Designing an antibody against fluorescence recovery protein

How can an antibody grip a surface where greasy side chains sit beside charged ones? This largely helical site on fluorescence recovery protein from Synechococcus mixes leucine, methionine and phenylalanine with lysine, arginine and glutamate. Burying nonpolar groups is generally favorable, but charged groups need compensation for the water they lose.

Target sequence: MTQVDWPSTETEIARKAFHKGNERAVTVLIGVIQTKSQSLNSLESVCSLHDYLSTERYEIEGRMEFNYDTILFSLAEMMKRNLIEATDLQGLDPKKVSKIKAMSLF

Starting antibody Fv: VH: QVQLVQSGAEVKKPGASVKVSCKASGYTSTNYSMHWVRQAPGQGLEWMGRIDFKYDTKKYAPRLQDRVTMTRDTSTSTVYMELSSLRSEDTAVYYCARLSMEGYDYWGQGTTVTVSS VL: DVVMTQSPLSLPVTLGQPASISCKSSQSLLLNDDKYGLNWFQQRPGQSPRRLIYEGSNRDSGVPDRFSGSGSGTDFTLKISRVEAEDVGVYYCMQTYDEYLTFGQGTRLEIK

Here is the predicted structure of the unmutated complex.
Amino acid sequence: MTQVDWPSTETEIARKAFHKGNERAVTVLIGVIQTKSQSLNSLESVCSLHDYLSTERYEIEGRMEFNYDTILFSLAEMMKRNLIEATDLQGLDPKKVSKIKAMSLF
Amino acid sequence: QVQLVQSGAEVKKPGASVKVSCKASGYTSTNYSMHWVRQAPGQGLEWMGRIDFKYDTKKYAPRLQDRVTMTRDTSTSTVYMELSSLRSEDTAVYYCARLSMEGYDYWGQGTTVTVSS
Amino acid sequence: DVVMTQSPLSLPVTLGQPASISCKSSQSLLLNDDKYGLNWFQQRPGQSPRRLIYEGSNRDSGVPDRFSGSGSGTDFTLKISRVEAEDVGVYYCMQTYDEYLTFGQGTRLEIK
């Protein structure tokens, strides 16, 4: 999809959901770090935590920019991760909502 | 090539639990959902739920929500489905399946669980 | 929950003749690109299920072109243009519109 396919009202709804999802992703990440830190017992477990953080940082940086071409996919990923809910998408074109929901099942 | 290999057949008594494993191999990504589907003898397919392998998020069929638990082990690329408080009606073949928006679906070979007194 | 209702439940067919299987959903399965969250599966005797059709009308890879899916809204049809002996089995529709996936009851296809 391009910017032409996004009326300003729908763009605002999508940006709000996208922002909420990214904030909650950070909250989830912090919780995971806290849990993994309590389970450290070896050099192997320390290196595992490092690898996890490196992967998460890369994915977060790739997700932080709102992009009209990928926003449906981004919102579907956030729904799949339980970071946003269908109610966060209220006001979007029902076809966009249905696509996001369908993508989130896979 | 992607392959799903399930654990072997189980015979259980009513009231017990069963835990079926599904090991994935040949995947290039951990970003997928694994679905569980069962089929009682002579009956149709029943969706039990799904687990997202990467994020460990789950959705269970409402009829089974109180008795089913799905887990995964990232180190072994294995997903587990556990069904508790077994009844004779739970006698079925249990399948794991990776479904995709497009391209191939992948199914395990099935695990027969027999619940009998 | 989305209820999927198939008909017929038993379908005897003569080799080489067409077969048609109906699936109705309790609500529309429309997605935003004229695609539907509706899938068709085949289960041959003694085997795991195999997807034939996704999004209402798209054939999965390796599925013969004698299988086609059509329909819209709540009414969907799987057609086999010329039934072959290897087509014996049970056919299921399944919706992927709702977060709780549901199957139809199945249609057993048999050769007369």
């Amino acid at each position: 999809m391009t910017q032409v396919d996004w009326p300003s009202t729908e763009t605002e709804i999508a940006r709000k959901a996208f922002h909420k999802g990214n904030e909650r992703a950070v909250t989830v990440l912090i919780g995971v770090i806290q849990t993994k830190s309590q389970s450290l017992n070896s050099l192997e477990s320390v290196c595992s935590l490092h690898d996890y953080l490196s992967t998460e940082r890369y994915e977060i940086e790739g997700r932080m920019e709102f992009n009209y071409d990928t926003i449906l996919f981004s919102l579907a990923e956030m729904m799949k991760r339980n970071l946003i809910e269908a109610t966060d998408l209220q006001g979007l074109d029902p076809k966009k909502v249905s696509k996001i929901k369908a993508m989130s099942l896979f | 090539q992607v392959q799903l290999v399930q654990s072997g057949a189980e015979v259980k008594k009513p009231g017990a639990s069963v835990k079926v494993s599904c090991k994935a191999s040949g995947y290039t990504s951990t970003n997928y959902s694994m679905h569980w589907v069962r089929q009682a003898p002579g009956q149709g397919l029943e969706w039990m739920g799904r687990i997202d392998f990467k994020y460990d998020t789950k959705k269970y069929a409402p009829r089974l929500q109180d008795r089913v638990t799905m887990t995964r082990d990232t180190s072994t690329s294995t997903v587990y489905m556990e069904l508790s408080s077994l009844r004779s009606e739970d006698t079925a073949v249990y399948y794991c399946a990776r479904l995709s928006m497009e391209g191939y679906d992948y199914w395990g070979q099935g695990t027969t669980v027999t619940v009998s007194s | 929950d989305v209820v999927m209702t198939q008909s017929p439940l038993s379908l005897p067919v003569t080799l080489g003749q067409p077969a048609s299987i109906s699936c109705k959903s309790s609500q529309s399965l429309l997605l935003n690109d004229d695609k539907y969250g509706l899938n068709w599966f085949q289960q041959r005797p003694g085997q795991s299920p195999r997807r034939l059709i996704y999004e209402g009308s798209n054939r999965d890879s390796g599925v013969p072109d004698r299988f086609s899916g059509s329909g819209s809204g709540t009414d969907f049809t799987l057609k086999i243009s010329r039934v072959e002996a290897e087509d014996v089995g049970v056919y299921y529709c399944m919706q992927t519109y709702d977060e709780y996936l549901t199957f139809g009851q199945g249609t057993r296809l048999e050769i007369k």

All structures and binding effects described here come from computer prediction, not from experiment. Residues are numbered sequentially along each chain, not by an antibody convention. Each variant is made from and compared with the working design, initially the starting antibody, and its mutations are kept only where stated.

1. Heavy-chain Leu99 in CDR-H3 rests against target Phe106, and light-chain Leu31 in CDR-L1 against target Ser98 and Ala102. What do Leu99→Trp and Leu31→Val do together? Prediction: The pair is predicted to diminish binding greatly, and no reliable complex emerges. Tryptophan may crowd the phenylalanine, or the shorter valine may fall short of the target helix.

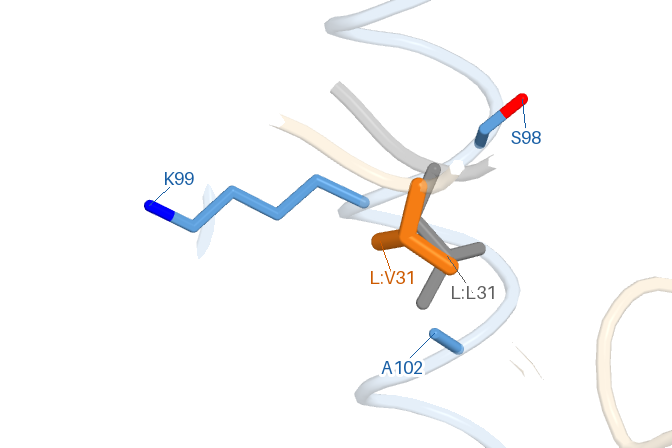
Light-chain Leu31→Val, with the old side chain in gray, the new one in orange, and target Ser98, Lys99 and Ala102 in blue. Throughout, dashed lines are the polar contacts of just the one model drawn; some don't hold up in repeat predictions, and the text doesn't count them.

2. In CDR-H2, heavy-chain Asp52 forms a salt bridge with target Lys80, while heavy-chain Thr57 hydrogen-bonds to that lysine's backbone and contacts target Arg81 and Asn82. What follows from Asp52→Gly with Thr57→Ile? Prediction: Predicted affinity falls steeply, leaving the antibody's placement uncertain. Neither new residue has a polar side chain, so both links to the lysine are probably lost.

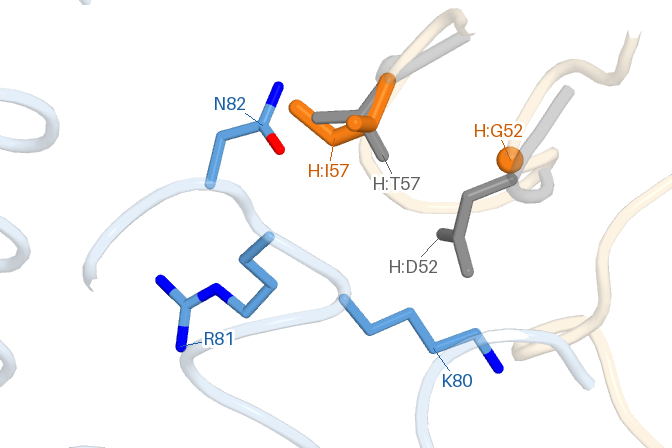
Heavy-chain Asp52→Gly and Thr57→Ile beside target Lys80, Arg81 and Asn82.

3. Suppose heavy-chain Asp52→Pro replaces the same salt-bridging residue, and light-chain Leu30→Ile alters a CDR-L1 residue that only grazes target Ser98. How does the variant compare? Prediction: Predicted affinity is about the same, and the working design stays. Proline lies against target Lys80, while isoleucine makes no lasting target contact. The salt bridge appears dispensable here, perhaps because nonpolar packing compensates.

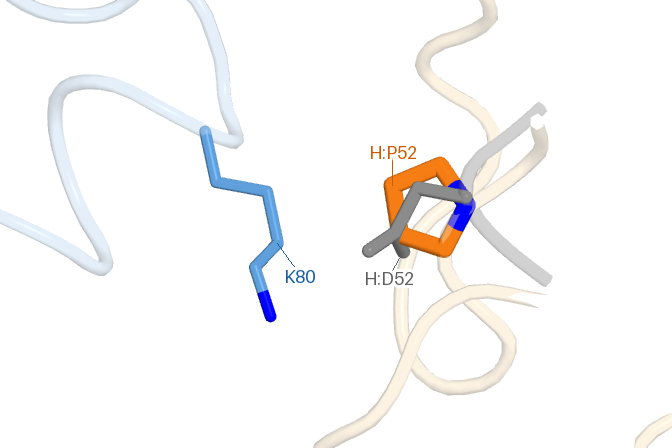
Heavy-chain Asp52→Pro beside target Lys80.

4. What if heavy-chain Asp52→Lys reverses the charge facing target Lys80, while heavy-chain Leu99→Val shortens the side chain touching target Phe106? Prediction: This is a far poorer predicted binder, with no dependable bound structure. Repulsion between the lysines is plausible, as is looser packing on the phenylalanine, but the two effects cannot be separated.

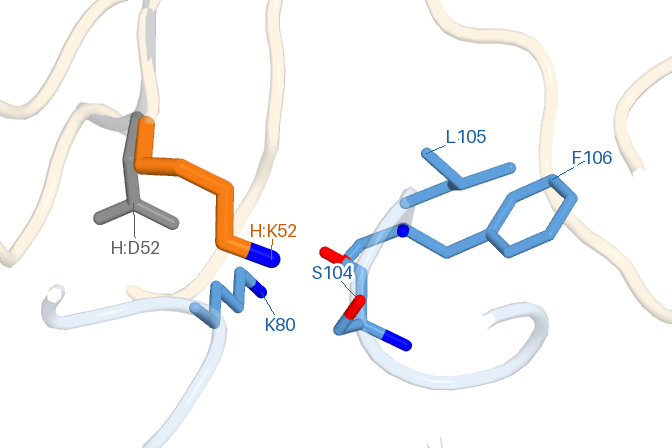
Heavy-chain Asp52→Lys, overlaid on the working design's complex, with target Lys80, Ser104, Leu105 and Phe106.

5. In CDR-H2, heavy-chain Arg50 brushes target Ser104 and Leu105, and heavy-chain Lys54 forms a salt bridge with target Glu59. How do Arg50→Tyr and Lys54→Tyr fare? Prediction: The variant is predicted to bind much more weakly, and its position on the target is unresolved. Tyrosine cannot replace the charge that pairs with the glutamate, and rigid rings may fit badly where flexible side chains lay.

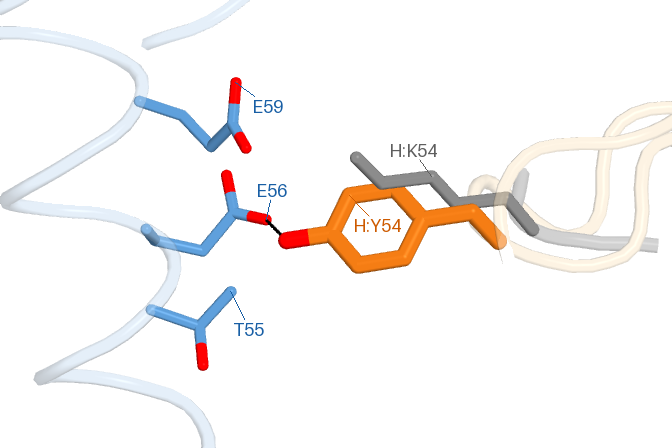
Heavy-chain Lys54→Tyr near target Thr55, Glu56 and Glu59.

6. Heavy-chain Tyr55 in CDR-H2 leans on target Arg81, and light-chain Asn32 in CDR-L1 on target Lys95. What is the effect of Tyr55→Thr plus Asn32→Asp? Prediction: Predicted affinity decreases sharply, and no clear binding arrangement remains. Aspartate would seem to suit a neighboring lysine, so losing the broad ring against the arginine may be the larger cost, although neither mutation is tested alone.

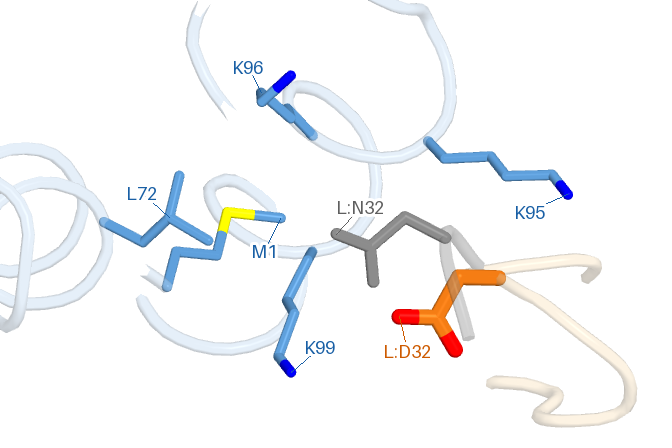
Light-chain Asn32→Asp with nearby target residues, including Lys95, Lys96 and Lys99.

7. Heavy-chain Asn31 in CDR-H1 hydrogen-bonds to target Glu77 and Lys80, and heavy-chain Met101 in CDR-H3 nestles against target Met103 and Phe106. What comes of Asn31→Phe and Met101→Val? Prediction: Together they are predicted to diminish binding severely, with no trustworthy geometry to inspect. Phenylalanine cannot make the amide's hydrogen bonds, and short, branched valine probably lacks methionine's reach.

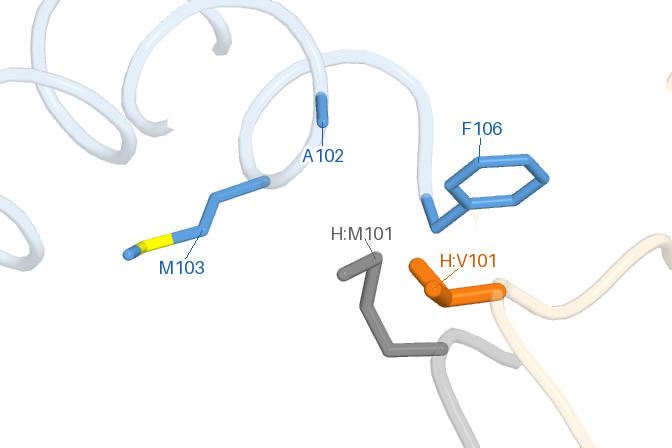
Heavy-chain Met101→Val beside target Ala102, Met103 and Phe106.

8. Heavy-chain Tyr32 in CDR-H1 makes only glancing contact with target Lys80, the salt-bridge partner of heavy-chain Asp52. What do Tyr32→Leu and Asp52→Tyr do together? Prediction: Predicted affinity rises, and this variant becomes the working design. Tyr52 hydrogen-bonds to target Glu77 and packs against it, Lys80 and Arg81, while Leu32 remains peripheral. Heavy-chain Asn31 trades its earlier hydrogen bonds for one from its backbone to target Lys80, heavy-chain Arg50 gains one to the backbone of target Ser104, and light-chain Leu31 reaches target Lys99. The ring's wider contact may help, but Leu32 could also contribute by adjusting its loop.

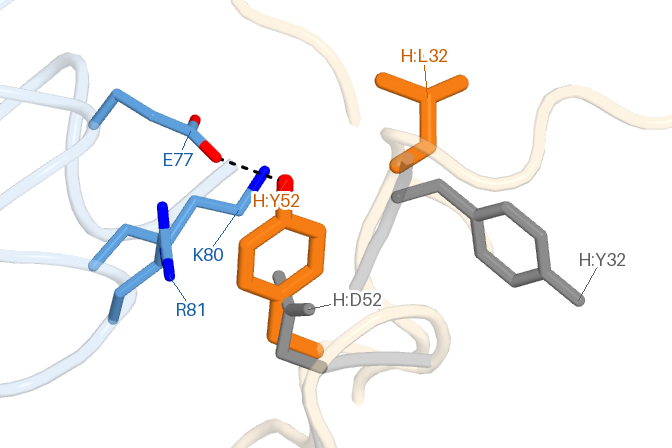
Heavy-chain Tyr32→Leu and Asp52→Tyr with target Glu77, Lys80 and Arg81.

9. The backbone of heavy-chain Asn31 now bonds to target Lys80, and heavy-chain Arg50 bonds to the backbone of target Ser104 and Leu105. How do Asn31→His and Arg50→Leu compare? Prediction: The variant is a much poorer predicted binder and cannot be placed reliably. Histidine could keep a backbone bond, whereas leucine's side chain donates no hydrogen bonds, making the arginine's loss the likelier cause.

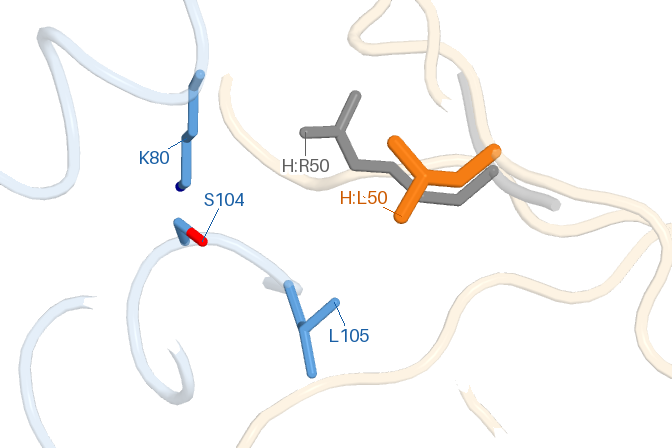
Heavy-chain Arg50→Leu near target Lys80, Ser104 and Leu105.

10. Heavy-chain Ser100 in CDR-H3 lightly touches target Phe106. What does Ser100→Val do alone? Prediction: It is predicted to diminish binding. The antibody sits differently, with valine against target Glu65. Despite its scant contact, the small, polar serine may support a loop shape that branched valine disturbs.

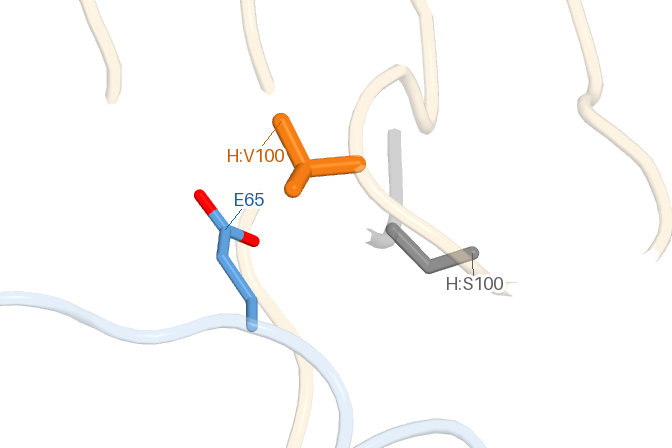
Heavy-chain Ser100→Val, with the two designs superimposed, beside target Glu65.

11. Heavy-chain Lys58 in CDR-H2 skims target Asn82, and light-chain Tyr100 in CDR-L3 skims target Leu105. What follows from Lys58→Leu with Tyr100→Phe? Prediction: Predicted affinity falls a long way. Leucine still grazes the asparagine, and phenylalanine has no consistent target contact. Target Lys101 loses both its salt bridge with light-chain Asp98 and its packing with light-chain Glu99, suggesting an indirect disturbance of CDR-L3.

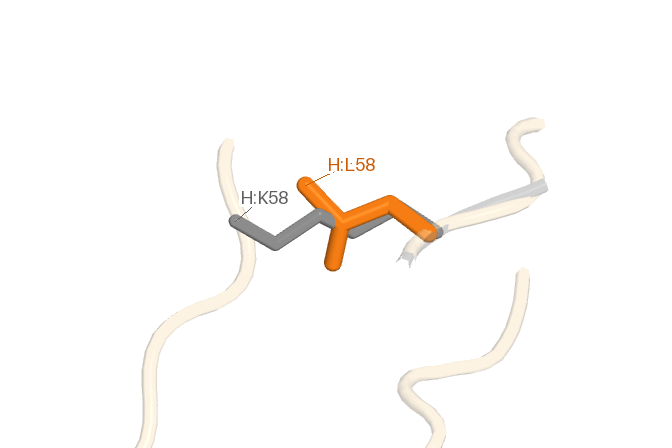
Heavy-chain Lys58→Leu, with no target residue near enough to draw.

12. Heavy-chain Tyr52 hydrogen-bonds to target Glu77 and also contacts Lys80 and Arg81, while light-chain Tyr36 in CDR-L1 has no regular target partner. What about Tyr52→Phe with Tyr36→Asn? Prediction: This variant is predicted to bind more weakly. Phe52 lies against target Lys80 and Phe106, and heavy-chain Asn31 loses its backbone bond. Heavy-chain Tyr55 takes over the bond to target Glu77, and heavy-chain Ser33 bonds to the backbone of target Leu105. These gains may not repay the missing hydroxyl, or Tyr36 may have been supporting its loop.

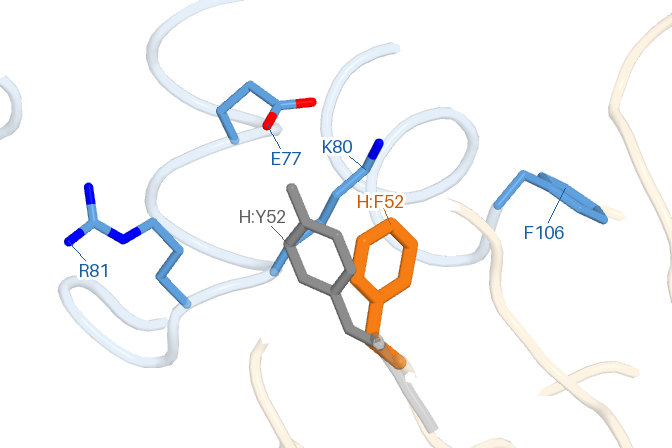
Heavy-chain Tyr52→Phe with target Glu77, Lys80, Arg81 and Phe106.

13. Light-chain Leu31 sits against target Ser98 and Lys99. What is the effect of Leu31→His? Prediction: The mutation is predicted to boost binding and joins the working design. Histidine touches the same two residues, while light-chain Asn32 loses contact with target Lys99 and light-chain Tyr97 loses a hydrogen bond to target Ser98. A polar ring may suit this polar surface, but the contacts do not explain the gain.

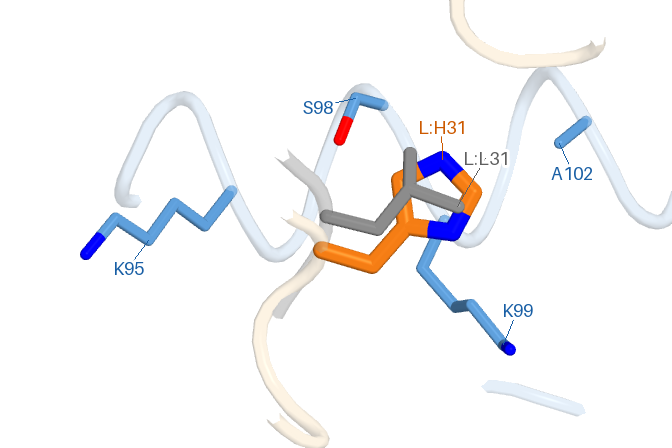
Light-chain Leu31→His near target Lys95, Ser98, Lys99 and Ala102.

14. In CDR-L3, light-chain Thr96 contacts target Phe106, and light-chain Glu99 contacts target Lys101. How do Thr96→Ser and Glu99→Gln fare? Prediction: Predicted affinity decreases greatly, and the complex is no longer well defined. One mutation removes a methyl group near the phenylalanine and the other a negative charge near the lysine, and either small loss could matter.

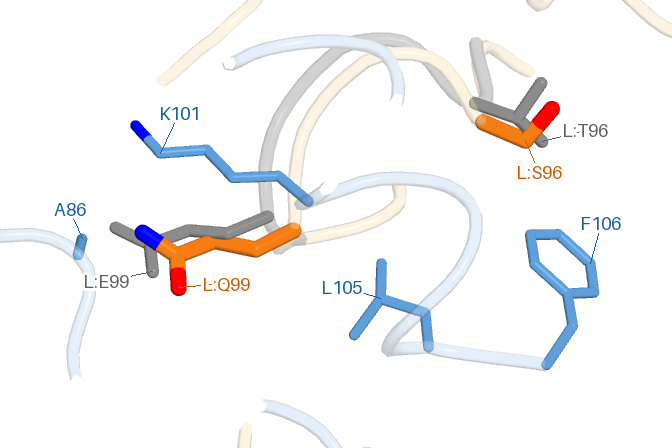
Light-chain Thr96→Ser and Glu99→Gln, overlaid on the working design's complex, near target Lys101, Leu105 and Phe106.

15. Heavy-chain Thr57 still bonds to the backbone of target Lys80 and touches target Arg81 and Asn82. What does Thr57→Ile do alone? Prediction: The antibody is predicted to bind far more weakly, with no settled orientation. Isoleucine keeps the branching but replaces the hydroxyl with an ethyl group, so the hydrogen bond, the small size or both probably matter. This mutation could by itself account for variant 2.

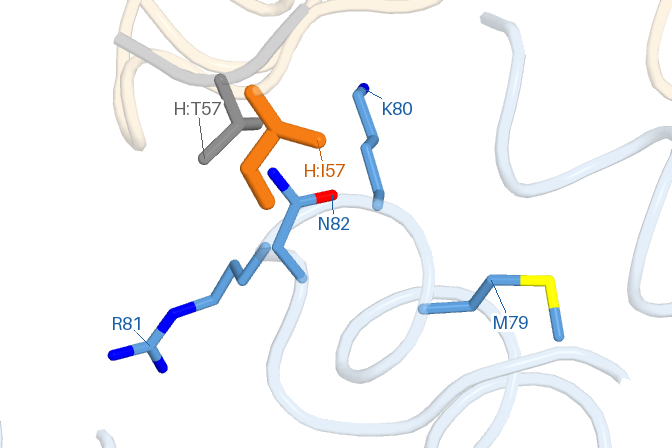
Heavy-chain Thr57→Ile, overlaid on the working design's complex, with target Met79, Lys80, Arg81 and Asn82.

16. Heavy-chain Ser33 in CDR-H1 lies just within reach of target Lys80, Leu105 and Phe106. What if Ser33→Phe accompanies heavy-chain Thr57→Lys, at the residue bonded to the target's Lys80 backbone? Prediction: The result is a far poorer predicted binder without a credible docking arrangement. Lysine probably cannot reproduce threonine's short-range bond, and phenylalanine may overfill the space.

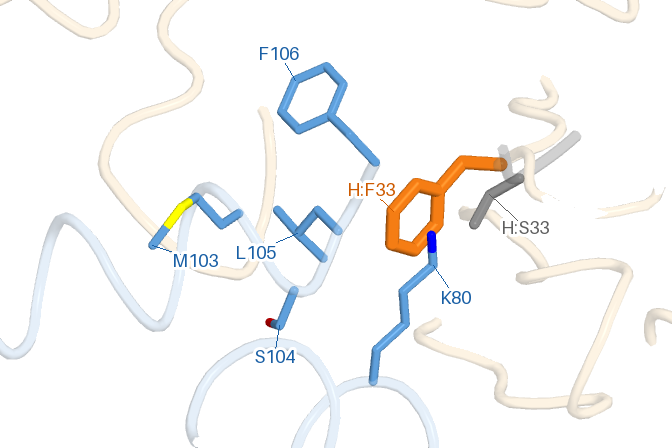
Heavy-chain Ser33→Phe, overlaid on the working design's complex, near target Lys80, Leu105 and Phe106.

17. Heavy-chain Tyr52 engages target Glu77, Lys80 and Arg81, and light-chain Leu101 in CDR-L3 meets target Leu105. What comes of Tyr52→Asp with Leu101→Ile? Prediction: Predicted affinity increases, and both mutations enter the working design. Asp52 restores the salt bridge with target Lys80, while Ile101 keeps the contact with target Leu105, now joined by heavy-chain His35. Light-chain Tyr97 regains its bond to target Ser98 and light-chain Asp98 packs against target Lys101, although heavy-chain Tyr55 loses a bond to target Glu59. Charge pairing or a snugger fit around the target leucine could be responsible, so aspartate need not be superior to tyrosine.

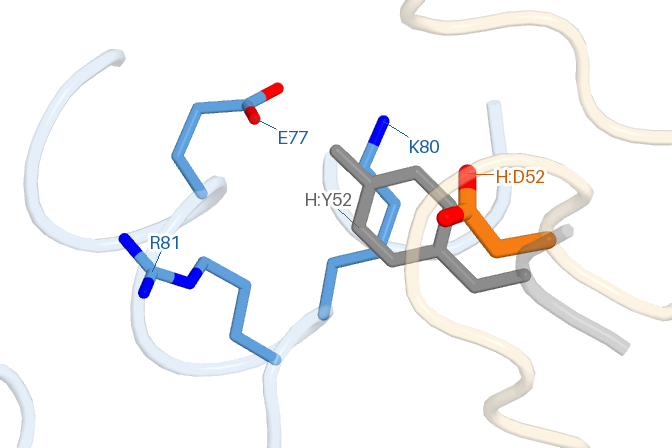
Heavy-chain Tyr52→Asp beside target Glu77, Lys80 and Arg81.

18. Heavy-chain Arg50 bonds to the backbone of target Ser104 and Leu105 and lies against that leucine, while heavy-chain Ser100 brushes target Phe106. What do Arg50→Ile and Ser100→Val do together? Prediction: They are predicted to diminish binding substantially. The antibody shifts, with Ile50 grazing target Glu65, Asn67 and Asp69, and Val100 against target Met64. Valine alone also moved the antibody in variant 10, and losing the arginine's bonds probably adds to the damage.

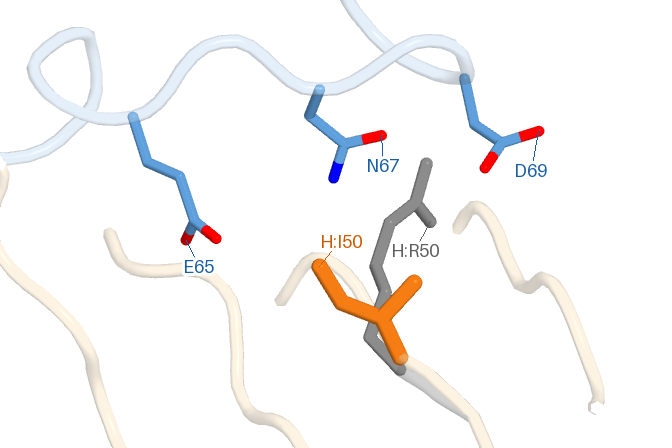
Heavy-chain Arg50→Ile, with the two designs superimposed, near target Glu65, Asn67 and Asp69.

The best design overall is variant 17, a far better predicted binder than the start, with a confidently modelled interface. It carries heavy-chain Tyr32→Leu and light-chain Leu31→His and Leu101→Ile, with heavy-chain position 52 back at aspartate.

Final sequence: VH: QVQLVQSGAEVKKPGASVKVSCKASGYTSTNLSMHWVRQAPGQGLEWMGRIDFKYDTKKYAPRLQDRVTMTRDTSTSTVYMELSSLRSEDTAVYYCARLSMEGYDYWGQGTTVTVSS VL: DVVMTQSPLSLPVTLGQPASISCKSSQSLLHNDDKYGLNWFQQRPGQSPRRLIYEGSNRDSGVPDRFSGSGSGTDFTLKISRVEAEDVGVYYCMQTYDEYITFGQGTRLEIK

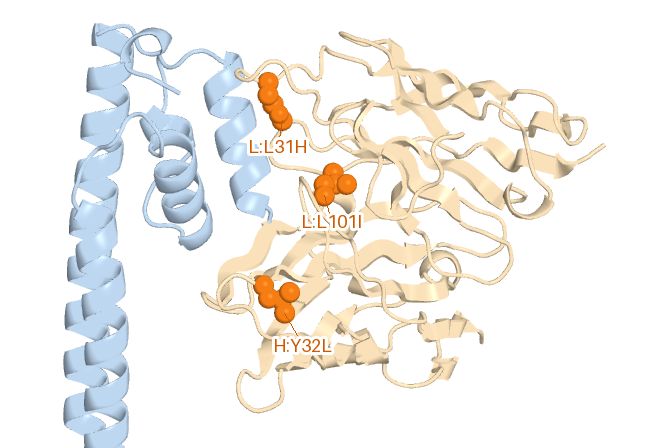
The whole final complex, with the target in pale blue, the antibody in pale orange, and side chains that differ from the start as orange spheres.

What does this target want from a binder? Around target Met103, Leu105 and Phe106, the predictions favor moderately sized packing groups: heavy-chain Leu99 and Met101, and light-chain Thr96 and Ile101. They also favor hydrogen-bonding partners for the target backbone, with heavy-chain Arg50 and His35 at Leu105, and heavy-chain Thr57 at Lys80. The case for threonine is the most direct, since it was replaced alone.

On the charged surroundings, the favored design pairs heavy-chain Lys54 with target Glu59, the ring of heavy-chain Tyr55 with target Arg81, light-chain Asp33 with target Lys99, and acidic light-chain Asp98 and Glu99 with target Lys101. Histidine is preferred to leucine at light-chain position 31. Heavy-chain position 52 is more permissive, accommodating aspartate, proline or tyrosine in the combinations tried.

The predictions argue against isoleucine at heavy-chain position 57 and valine at heavy-chain position 100. Less certainly, because the mutations came in pairs, they discourage replacing heavy-chain Arg50, placing a positive charge opposite target Lys80, or resizing the side chains around target Phe106.